# Antibody mutations at the surface of an SCP-2 family protein

The target is an SCP-2 sterol transfer family protein from a Gammaproteobacteria bacterium, or possibly one domain of it. Its site combines a methionine-rich helical surface with neighbouring strands and loops.

Target sequence: MGFKFLSDEWFAEVDKIREEAGDLEIPEQLADLKLNLVITEAPQGDAQMLMNGGNIEKGNDPDCATTLTVPYDLAKKLFIDGDNQAAMQGFMSGQIKVDGDMSKLMSMQTVQPSDKQQELQEKIRSMTEA

The binder is an antibody Fv whose heavy chain (HC) and light chain (LC) are each numbered sequentially. Residues without a chain label belong to the target.

Starting design: VH: QVQLQQSGAEVMKPGASVKISCKGTGYTDDFYIMEWVKQRPGHGLERIGEIAILVGVTNYNEKFRGKATFTADKSSKTAYMQLSSLTSEDSAVYYCARKDKFEQIRDYWGQGTSVTVSS VL: DVLMTQTPLSLPVSLGDQASISCRSSQSLVSRIGKNYLEWYLQKPGQSPKLLIYKASNRFSGVPDRFSGSGSGTDFTLKISRVEAEDLGVYYCFQYLKEPFTFGGGTKLEIK

All structures and outcomes here are computed, not measured, so real binding may differ. Each mutant is built from and compared with the best design so far, called the template.

## CDR-H3 and the light-chain loops

The first mutant has tyrosine in place of HC Phe102, which lies against Asp101, and leucine in place of LC Ile33, which touches Val38, Thr67 and Asp99. Predicted affinity is essentially unchanged. The tyrosine meets Ser103 instead, the leucine loses Val38, and the salt bridge from LC Lys55 to Asp99 disappears. A new contact between HC Phe31 and Met88 may offset these losses.

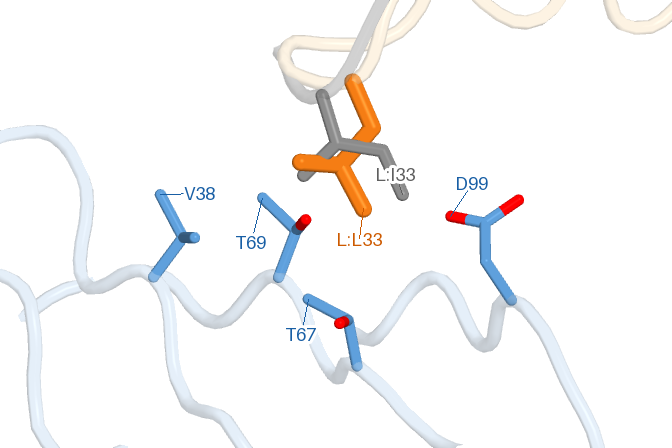
Leucine in place of LC Ile33 near Val38, Thr67 and Asp99, with the old side chain gray, the new one orange and target residues blue. Throughout, dashed lines are the polar contacts of just the one model drawn; the text counts only contacts that most of the models share.

Next come tyrosine in place of LC Arg32, which touches Thr40 and Thr69 and pairs with Asp46, and tryptophan in place of LC Tyr96, whose backbone hydrogen-bonds to Lys97. The pair is predicted to be tolerated, without gain. The tyrosine reaches Val38 and hydrogen-bonds to Gln48, while the tryptophan keeps the backbone bond and rests against Gly94 and Lys97. These contacts plausibly compensate for the lost salt bridge.

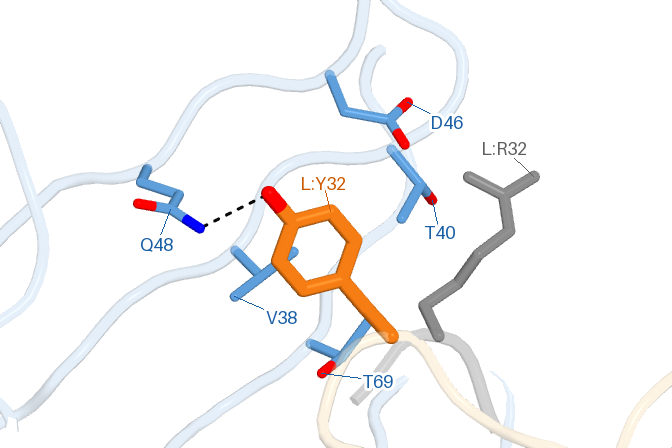
Tyrosine in place of LC Arg32, with Val38, Thr40, Asp46 and Gln48.

Tyrosine in place of HC Phe102, the neighbour of Asp101, is then tested alone. Predicted affinity stays level. The ring again moves to Ser103, suggesting that the added hydroxyl offers little in this template.

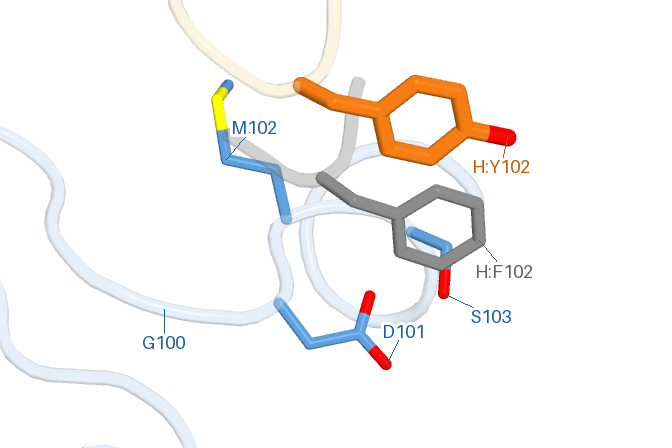
Tyrosine in place of HC Phe102, beside Asp101 and Ser103.

In CDR-L3, phenylalanine is put in place of LC Leu97, whose backbone hydrogen-bonds to the target's Lys97. Predicted affinity increases greatly, and this mutant becomes the template. The bond persists, and the new residue also lies against Lys97, whose long aliphatic stem can suit an aromatic ring. Elsewhere, HC Phe31 gains Met88 and Phe91, and LC Lys55 bonds to the Val98 backbone, so the benefit may include better seating of both chains.

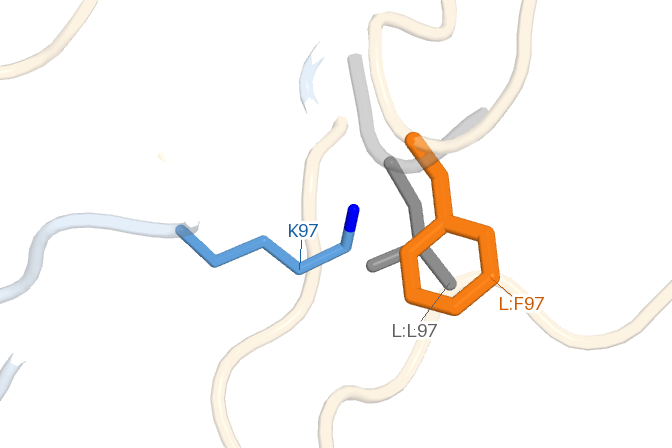
Phenylalanine in place of LC Leu97, next to the target's Lys97.

## The Met92 helix and the adjacent strand

Methionine in place of HC Ala52 enlarges a CDR-H2 residue that touches Met88 and Met92. The mutation is predicted to diminish binding. The longer side chain finds no additional partner, and HC Phe31 loses Met88, suggesting that extra bulk here disturbs nearby packing.

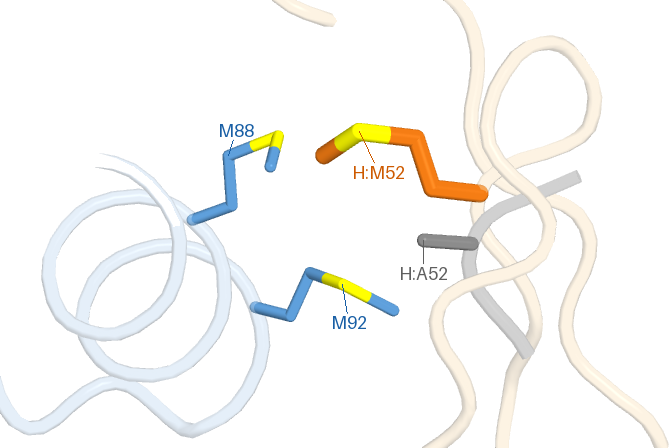
Methionine in place of HC Ala52, with Met88 and Met92.

Another mutant combines leucine in place of HC Val57, which sits on Met88, Gln89 and Met92, with arginine in place of LC Glu99, which touches Ser93. Predicted affinity decreases sharply. The complex cannot be modelled reliably, so contacts offer no explanation; the altered branching, the charge reversal or both could be responsible.

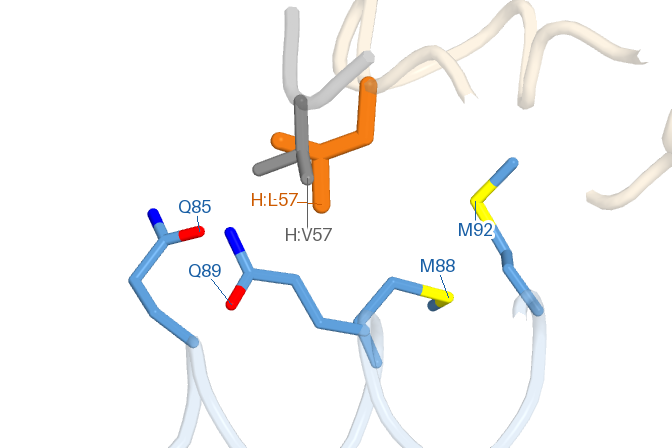
Leucine in place of HC Val57, near Met88, Gln89 and Met92.

Leucine in place of LC Ile33 now appears alone, at the contact with Val38, Thr67 and Asp99. It is predicted to be tolerated, and the template stays as it is. Val38 is again lost, while HC Asn59 gains a hydrogen bond to Gln89 and LC Arg32 meets Thr69. The Val38 contact therefore seems dispensable.

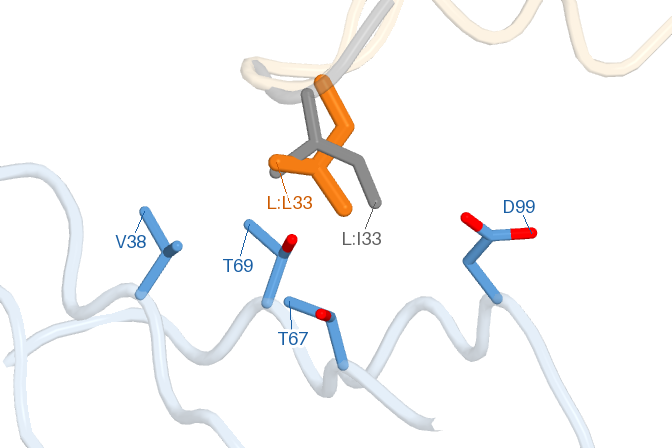
Leucine in place of LC Ile33, among Val38, Thr67, Thr69 and Asp99.

On the other chain, valine in place of HC Ile33 shortens a CDR-H1 side chain resting on Phe91 and Met92. This is predicted to be severely damaging. No dependable binding geometry emerges, but the single mutation suggests that this hydrophobic patch needs the full reach of isoleucine.

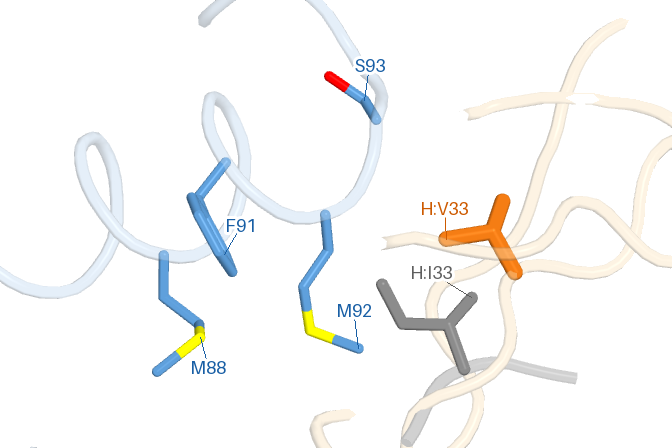
Valine in place of HC Ile33, facing Phe91 and Met92.

Threonine in place of HC Lys99, a hydrogen-bond donor to the Met92 backbone, comes with histidine in place of LC Lys35, which forms a salt bridge with Asp99. Together they are predicted to diminish binding greatly. The threonine makes no lasting contact, and the histidine touches Gly100 instead. The antibody shifts: HC Lys101 gains Met92, but HC Glu50 loses it, and HC Phe31 and HC Ile33 leave Phe91. Either replaced lysine may have served as a polar anchor.

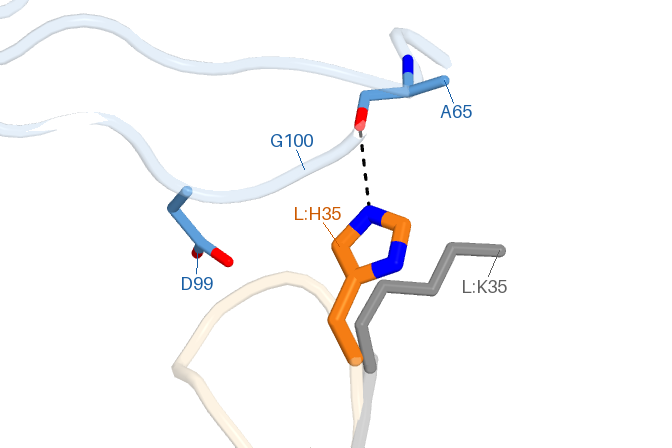
Histidine in place of LC Lys35 near Asp99 and Gly100, with the old binder overlaid on the new pose.

## CDR-H3 and the surrounding contacts

Methionine in place of HC Phe102, which in this template touches Met102 and Met106, is paired with proline in place of LC Phe97, the partner of Lys97. Predicted affinity decreases steeply, and the antibody cannot be placed with confidence. Two aromatic rings are gone and proline restricts the CDR-L3 backbone, but these possible causes cannot be separated.

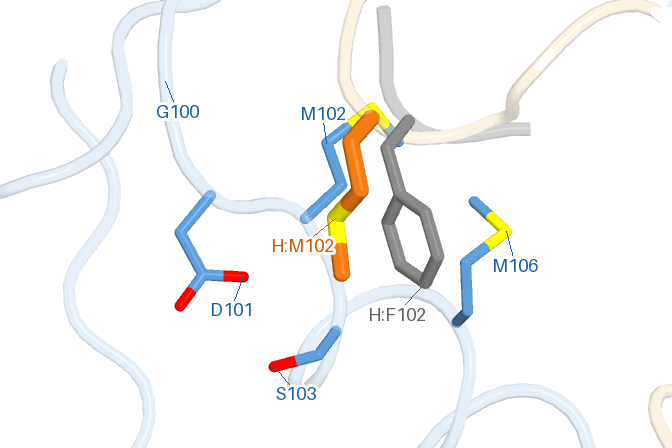
Methionine in place of HC Phe102, with Asp101, Met102 and Met106.

The next mutant has isoleucine in place of HC Val57, on Met88, Gln89 and Met92, and leucine in place of HC Lys101, which only grazes Phe91. The combination is predicted to boost binding and becomes the template. The isoleucine keeps all three partners, while the leucine engages Met88, Phe91 and Met92. HC Phe102 gains Phe91 and Val98, although HC Phe31 and HC Ile33 give up some helix contacts. A nonpolar residue probably suits this surface better than lysine, though neither mutation is tested alone.

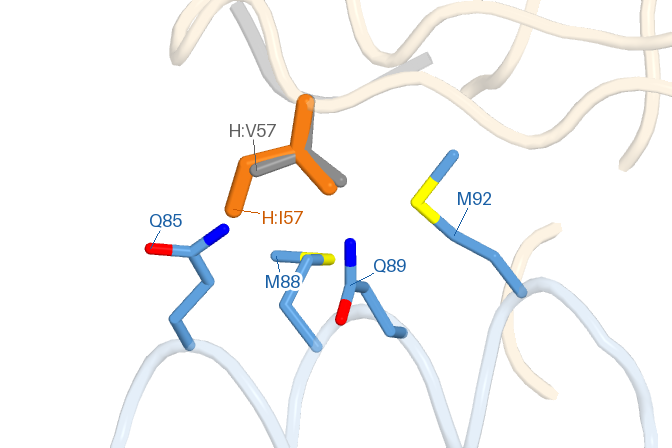
Isoleucine in place of HC Val57, alongside Gln85, Met88, Gln89 and Met92.

Threonine in place of HC Asp100, which has no stable target contact, accompanies tyrosine in place of HC Phe102, now on Phe91, Val98, Met102 and Met106. This pair is predicted to be advantageous and is carried forward. The threonine just brushes Phe91, and the tyrosine lies against Asp101. HC Ile33 regains Phe91, and HC Phe31 and HC Ala52 meet Met88, while HC Leu101 leaves Met88 and Met92. Since tyrosine alone made little difference earlier, the gain may reflect the removed charge or a loop rearrangement specific to this template.

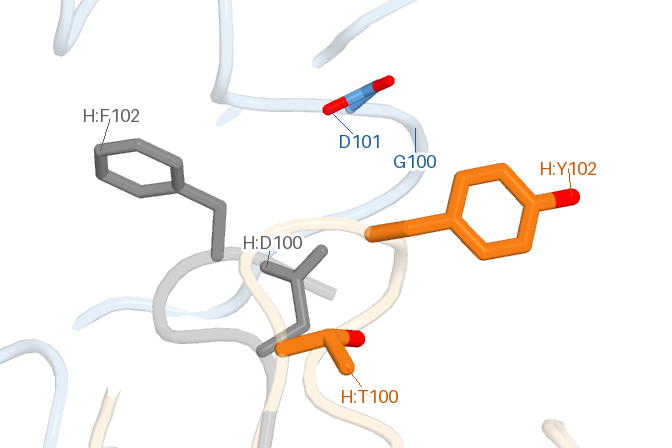
Threonine in place of HC Asp100 and tyrosine in place of HC Phe102 near Gly100 and Asp101, with the old binder overlaid on the new pose.

Proline in place of HC Leu101 is combined with histidine in place of LC Tyr37. The leucine touches Phe91, Met102, Ser103 and Met106 and shares a backbone hydrogen bond with Met102; the tyrosine touches Lys97 and bonds to Asp99 and the Val98 backbone. The mutant is predicted to be highly damaging. Proline retains only Met106, histidine retains only Lys97, and LC Lys55 loses its salt bridge. Proline's missing amide hydrogen and histidine's shorter reach could both contribute.

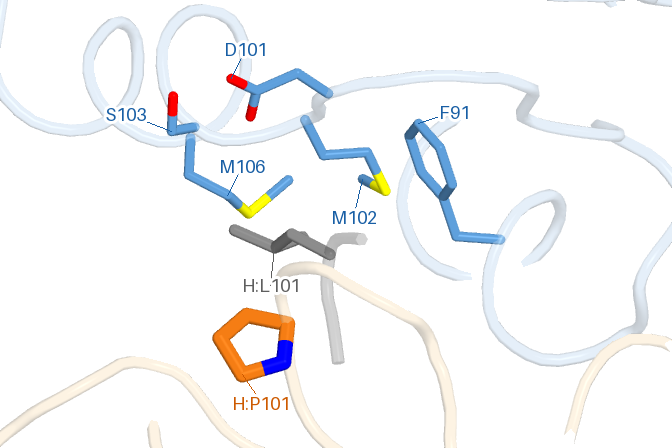
Proline in place of HC Leu101, with Phe91, Met102, Ser103 and Met106.

Phenylalanine in place of HC Lys99, bonded to the Met92 backbone, joins histidine in place of LC Ile33, on Val38, Thr67 and Asp99. Predicted affinity decreases greatly. The phenylalanine finds no consistent partner, the histidine loses Val38, and HC Leu101 loses its backbone bond to Met102. Because losing Val38 was tolerated before, removing the lysine is the likelier cause, although the histidine may also matter.

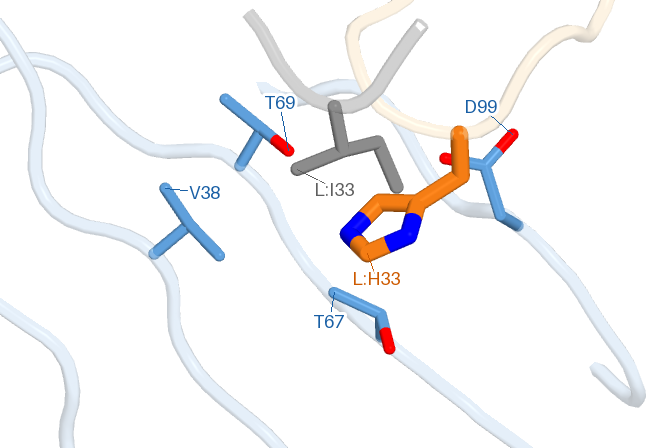
Histidine in place of LC Ile33, near Val38, Thr67 and Asp99.

## The whole interface

The best design has phenylalanine in place of LC Leu97, isoleucine in place of HC Val57, threonine in place of HC Asp100, leucine in place of HC Lys101 and tyrosine in place of HC Phe102. Its predicted affinity is far above that of the starting design, and its interface is modelled with confidence.

Final design: VH: QVQLQQSGAEVMKPGASVKISCKGTGYTDDFYIMEWVKQRPGHGLERIGEIAILVGITNYNEKFRGKATFTADKSSKTAYMQLSSLTSEDSAVYYCARKTLYEQIRDYWGQGTSVTVSS VL: DVLMTQTPLSLPVSLGDQASISCRSSQSLVSRIGKNYLEWYLQKPGQSPKLLIYKASNRFSGVPDRFSGSGSGTDFTLKISRVEAEDLGVYYCFQYFKEPFTFGGGTKLEIK

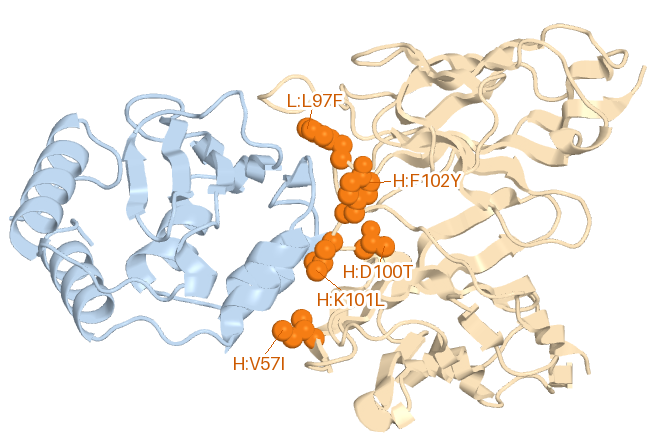
The final complex, with the target pale blue, the binder pale orange and side chains that differ from the start as orange spheres.

Against the helices, the predictions favor closely fitted nonpolar residues: isoleucine at HC 33, a small side chain at HC 52, and isoleucine at HC 57 together with leucine at HC 101. In that setting, they also favor HC Thr100 paired with HC Tyr102. Along the strand, the clearest preference is for an aromatic ring at LC 97 against Lys97. The modelled polar contacts argue for keeping HC Lys99 at the Met92 backbone and LC Lys35, LC Tyr37 and LC Lys55 around Asp99, whereas LC 32, LC 33 and LC 96 accept some variation.

The predictions disfavor shortening HC Ile33 or adding bulk at HC Ala52. On the weaker evidence of paired mutations, they also disfavor replacing HC Lys99, proline at HC 101 or LC 97, histidine at LC 35 or LC 37, and leucine at HC 57 combined with arginine at LC 99.